# Minibinder interface changes against SecB

The target was the protein-export chaperone SecB from Shewanella.

Target sequence: MKIQIVESEVLSLNVSRIPLEQLIEEKDKFKFSFTPEFEESKTKGYYITFSARIPHRNGVVYETEYRSEFKTNDEITEEFKNSKFMFINSPAIAYPFFRAFVANMMLVSGHEPMMLPTVNFVQLFERKGNYHEEELE

Starting binder: MDLDLDDDEDGLEELIAELKEYFEENGISERAFELNEEFLREFFSAGITLEGILKAADSMAKFHKAANEAKNQ

All structures and binding changes here were predicted by a computer model, not measured.

## The outskirts of helix 3

Round 1 changed the binder's K to L at position 55 and N to V at position 68, leaving the modelled interface about level. K55 had grazed the target's V6, and leucine only brushed I5 and V6. Neither residue at 68 made steady contact. The starting design remained the reference.

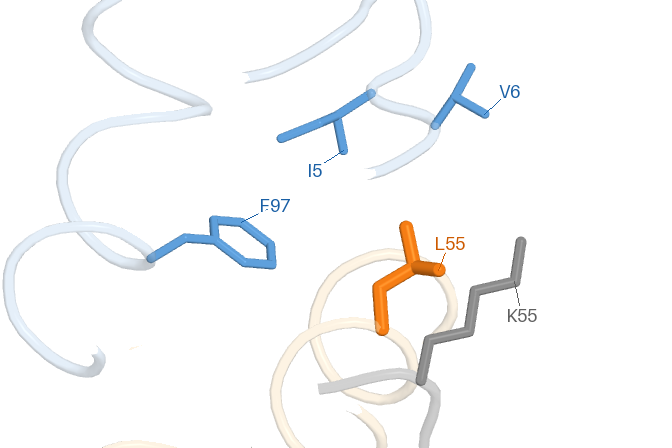
K to L at position 55 near target I5, V6 and F97, with the old side chain gray, the new one orange and target residues blue. Throughout, dashed lines are the polar contacts of just the one model drawn; the discussion ignores those that don't recur across predictions.

Round 2 tried K to L at position 55 alone, and the modelled interface held steady. Leucine merely skimmed the target's V6, as lysine had, and was not kept.

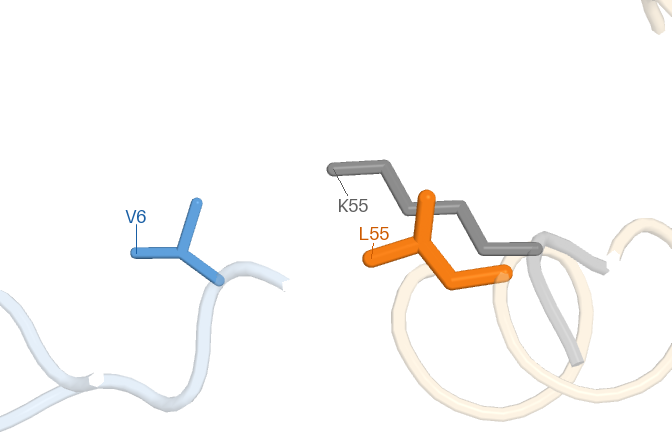
K to L at position 55 beside target V6.

With K to R at position 62 in round 3, the modelled interface was essentially unchanged. Neither positively charged side chain engaged the target consistently, and the reference stood.

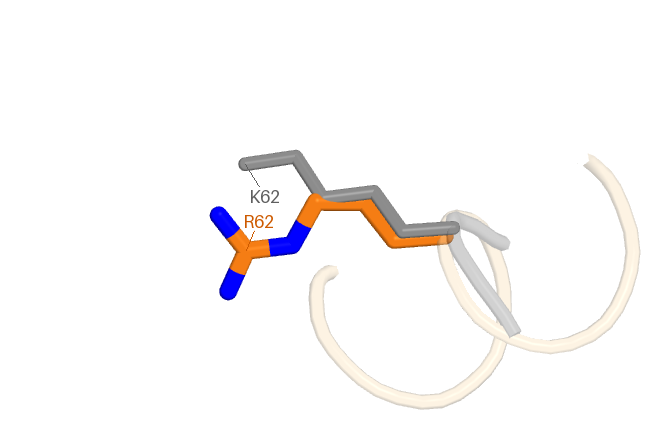
K to R at position 62, with no target residue close enough to draw.

## Helix 2 and the central patch

In round 4, N to E at position 36 and F to M at position 43 made the modelled interface deteriorate sharply. N36 had hydrogen-bonded to the target's N104, while F43 lay against P96, F97 and A100. The variant could not be placed reliably, so its contacts were unknown, and it was dropped.

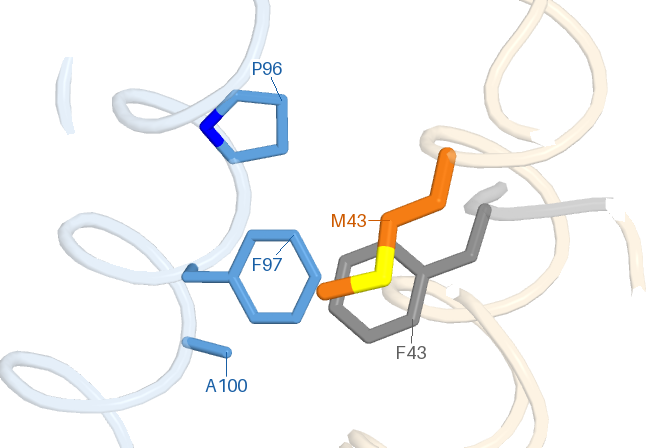
F to M at position 43 with target P96, F97 and A100.

Round 5 combined N to H at position 36, E to V at position 38 and F to L at position 39. The modelled interface deteriorated greatly, leaving no dependable binding position. The changes replaced the hydrogen-bond partner of the target's N104, a residue grazing M115, and a ring covering R99, A100, A103 and M115. None could be blamed individually, and none was kept.

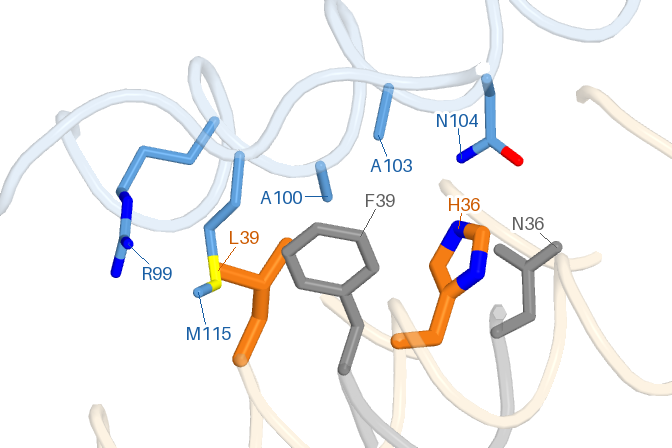
F to L at position 39 and N to H at position 36, with target R99, A100, A103, N104 and M115.

Round 6, E to M at position 38, barely moved the modelled interface. Methionine settled against the target's M115, which glutamate had only brushed, but this extra nonpolar contact brought no evident benefit. E38 stayed.

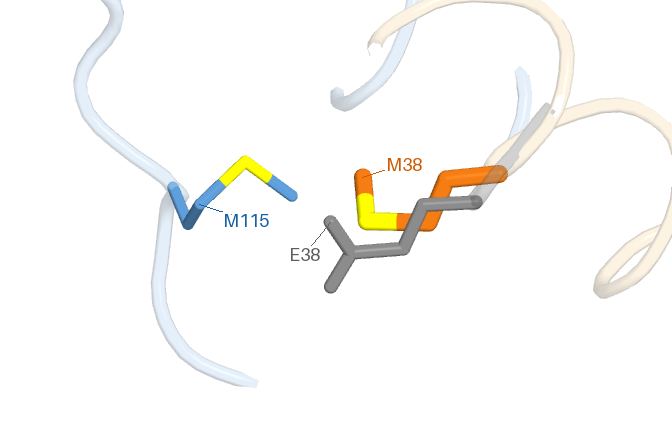
E to M at position 38 beside target M115.

After L to A at position 35 and G to M at position 52 in round 7, the modelled interface deteriorated, and the pair was discarded. L35 had nestled among the target's A103, N104, L107 and P113, while G52 hardly reached F97. Alanine may have left a hollow, or methionine may have crowded helix 3, but the variant's placement was too uncertain to tell.

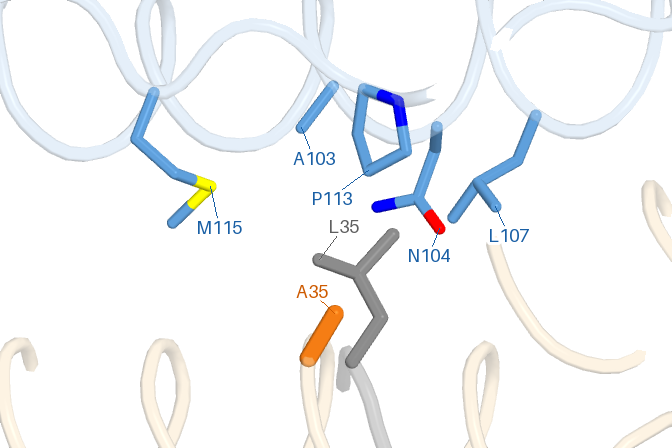
L to A at position 35 with target A103, N104, L107, P113 and M115.

Round 8 introduced F to I at position 39, A to L at position 56 and S to Q at position 59, and the modelled interface improved. I39 retained the target's A100 and M115 but gave up R99 and A103. L56 reached A100 as well as F97, and Q59 leaned on F97, where serine had made no lasting contact.

Nearby, the binder's F43 and I48 left F97 and picked up R99 and P96 respectively, while K55 hydrogen-bonded to the backbone of the target's I5. Longer side chains on helix 3 plausibly covered the nonpolar patch better, though no change was isolated. This design became the reference.

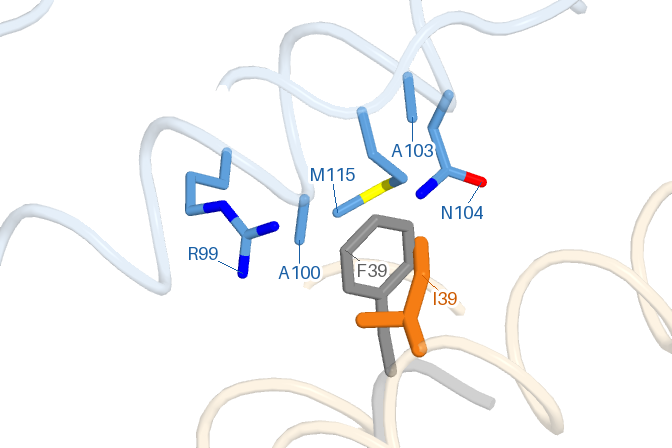
F to I at position 39 with target R99, A100, A103, N104 and M115.

The modelled interface answered round 9's M to F at position 60 by deteriorating steeply, and no trustworthy complex emerged. Flexible methionine had fitted against the target's A100, F101 and N104, where a rigid ring was probably too bulky. M60 was retained.

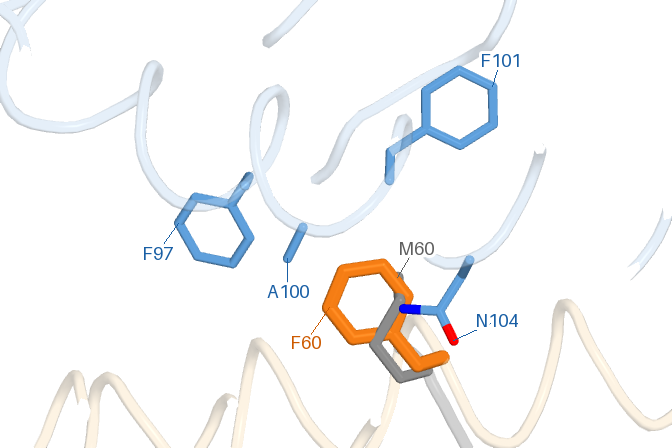
M to F at position 60 with target F97, A100, F101 and N104.

Round 10 made three changes: N to A at position 36, I to R at position 39 and E to A at position 42. The modelled interface deteriorated severely, with no reliable placement, and all were rejected. Alanines could supply neither the hydrogen bond to the target's N104 nor the salt bridge to R99. Arginine also put a charge where isoleucine had met nonpolar A100 and M115.

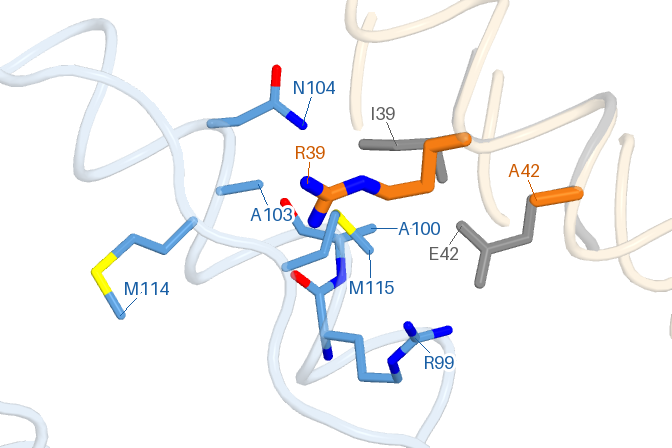
I to R at position 39 and E to A at position 42, overlaid on the earlier design's pose, with target R99, A100, A103, N104, M114 and M115.

Round 11 brought N to H at position 36, I to K at position 48 and A to V at position 67, and the modelled interface again deteriorated heavily. Previously N36 had bonded to the target's N104, the loop residue I48 had rested on P96, and A67 had grazed V108. The variant had no credible placement and was set aside. Every replacement of N36 had now fared badly, though always alongside other changes.

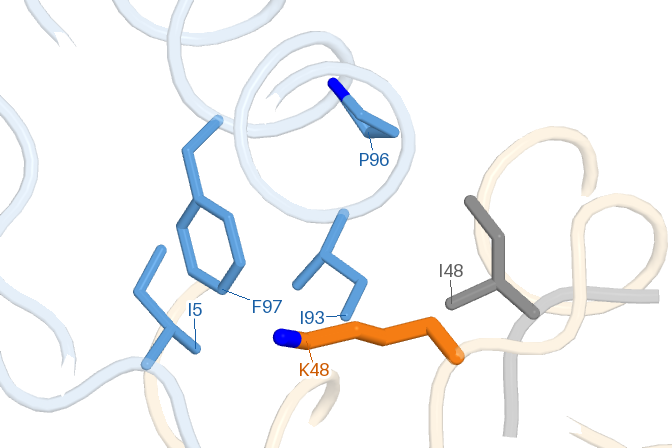
I to K at position 48 with target I5, I93, P96 and F97.

## Helix 3 and the target's strand edge

When round 12 changed F to L at position 63, the modelled interface deteriorated. Phenylalanine had spanned the target's N104, M105 and V108, whereas the smaller leucine reached only N104. The binder's F43 and H64 gained contacts, but K55 and Q59 lost F97 and M60 lost A100, suggesting that helix 3 had shifted. F63 stayed.

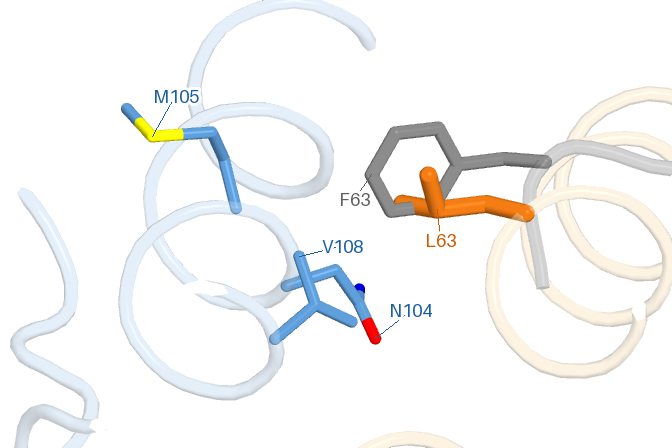
F to L at position 63 with target N104, M105 and V108.

Round 13 paired L to Q at position 54 with K to L at position 55; the modelled interface improved, giving a new reference. Position 54 had no steady target contact either way. L55 traded lysine's backbone hydrogen bond for nonpolar contact with the target's I5 and kept F97, while the binder's E51 gained a hydrogen bond to Q4. Since L55 had been neutral earlier, the gain may have depended on Q54 or on the round 8 changes.

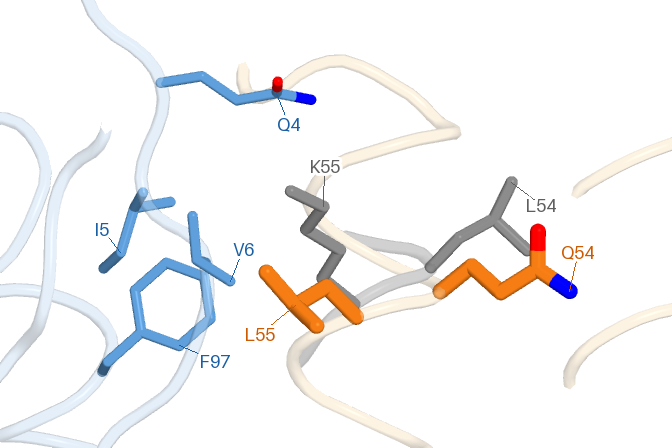
K to L at position 55 and L to Q at position 54, with target Q4, I5, V6 and F97.

Round 14 changed G to N at position 52, and the modelled interface improved greatly. Asparagine lay against the target's F97, which glycine had scarcely touched, and the binder's Q59 gained a hydrogen bond to S8. A modest side chain seemingly filled a gap and helped seat helix 3 along the strand. This became the reference.

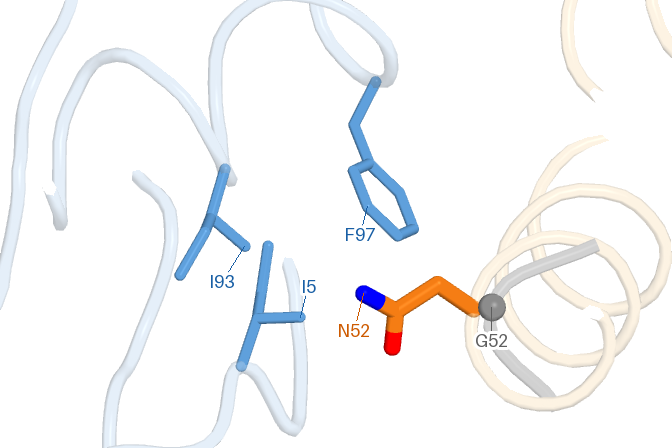
G to N at position 52 with target I5, I93 and F97.

## Along the target's central helix

Round 15 combined E to A at position 42, F to L at position 43 and L to M at position 56. The modelled interface deteriorated, so the reference held. A42 lost the salt bridge to the target's R99, and L43 kept P96 but not R99 or M115. M56 added P96 to its contacts, yet the binder's I48 lost P96, Q59 lost its bond to S8, and M60 lost A100. The losses together apparently outweighed the gain.

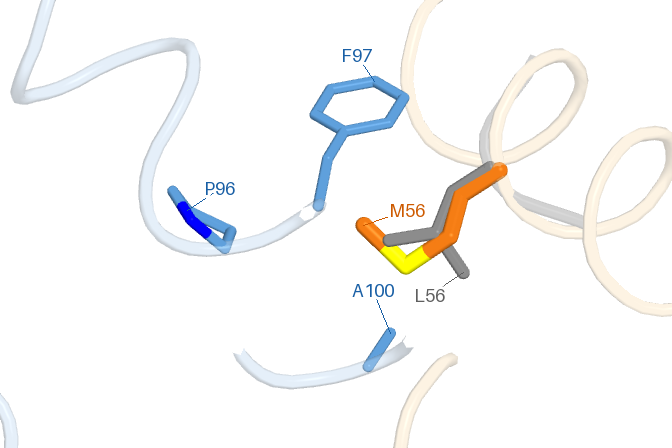
L to M at position 56 with target P96, F97 and A100.

With L to Y at position 35 in round 16, the modelled interface deteriorated dramatically. Tyrosine kept the target's A103 and P113 but lost N104 and L107. Although the binder's H64 gained contact with N104, R31, I39 and F43 lost L107, A100 and M115 respectively. The larger ring probably displaced helix 2, and leucine was retained.

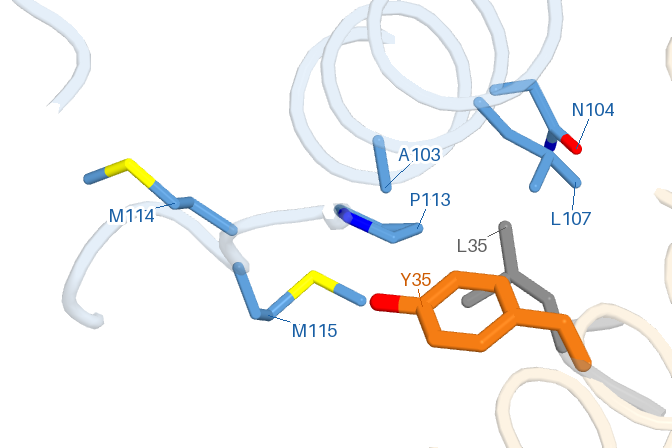
L to Y at position 35 with target A103, N104, L107, P113, M114 and M115.

Round 17 tried F to N at position 63, which made the modelled interface deteriorate and was not adopted. The ring had covered the target's F101, N104, M105 and V108, while asparagine made no stable contact. The binder's L55, Q59 and A67 also lost V6, S8 and V108 respectively. As with leucine, a smaller side chain seemed unable to anchor helix 3.

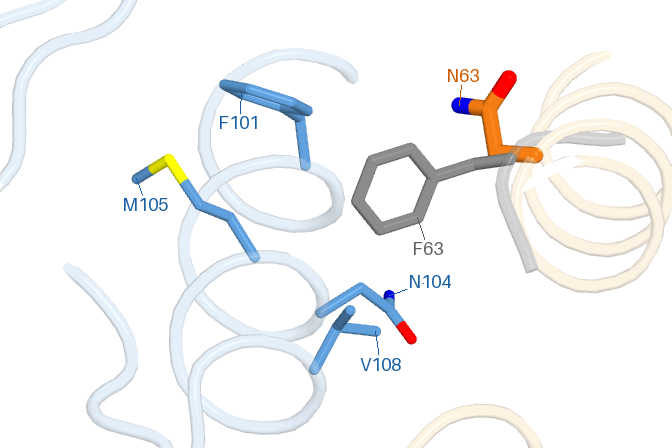
F to N at position 63 with target F101, N104, M105 and V108.

In round 18, A to F at position 32 caused the modelled interface to deteriorate sharply, and alanine stayed. Phenylalanine pressed against the target's L107 and V108, where alanine had only grazed L107. The binder's H64 gained contact with N104, but Q59 lost its bond to S8, F63 lost F101 and A67 lost V108. The ring may have wedged helix 3 away.

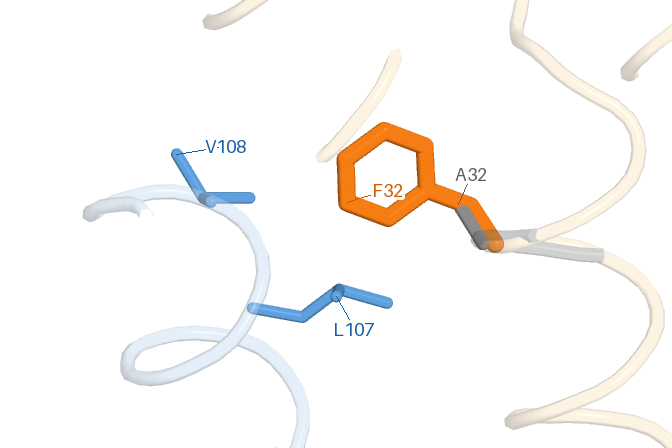
A to F at position 32 with target L107 and V108.

## What the target favors

The best design came from round 14 and carried I39, N52, Q54, L55, L56 and Q59. Its modelled interface was confidently predicted and greatly improved over the start.

Final binder: MDLDLDDDEDGLEELIAELKEYFEENGISERAFELNEEILREFFSAGITLENIQLLADQMAKFHKAANEAKNQ

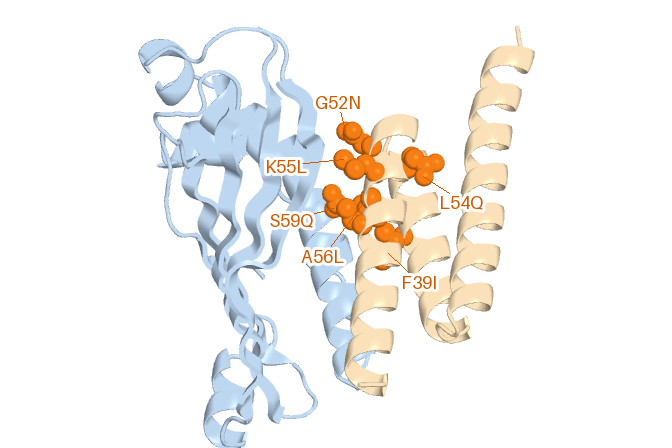
The final complex, with the target pale blue, the binder pale orange and side chains differing from the start as orange spheres.

The predictions favored close nonpolar coverage of the target's helix from P96 to V108. Single changes supported leucine at binder position 35, flexible methionine at 60, a large aromatic ring at 63, and asparagine over glycine at 52. Combined changes supported I39 against the target's A100 and M115, and L55, L56 and Q59 around F97. The binder's F43 and I48 covered P96.

The best model also held polar links from binder N36 and H64 to target N104, E42 to R99, E51 to Q4, and Q59 to S8, though none was tested in isolation. The predictions argued against aromatic bulk at binder positions 32, 35 and 60, and against shrinking 63. An added contact was not enough when neighbouring residues lost theirs.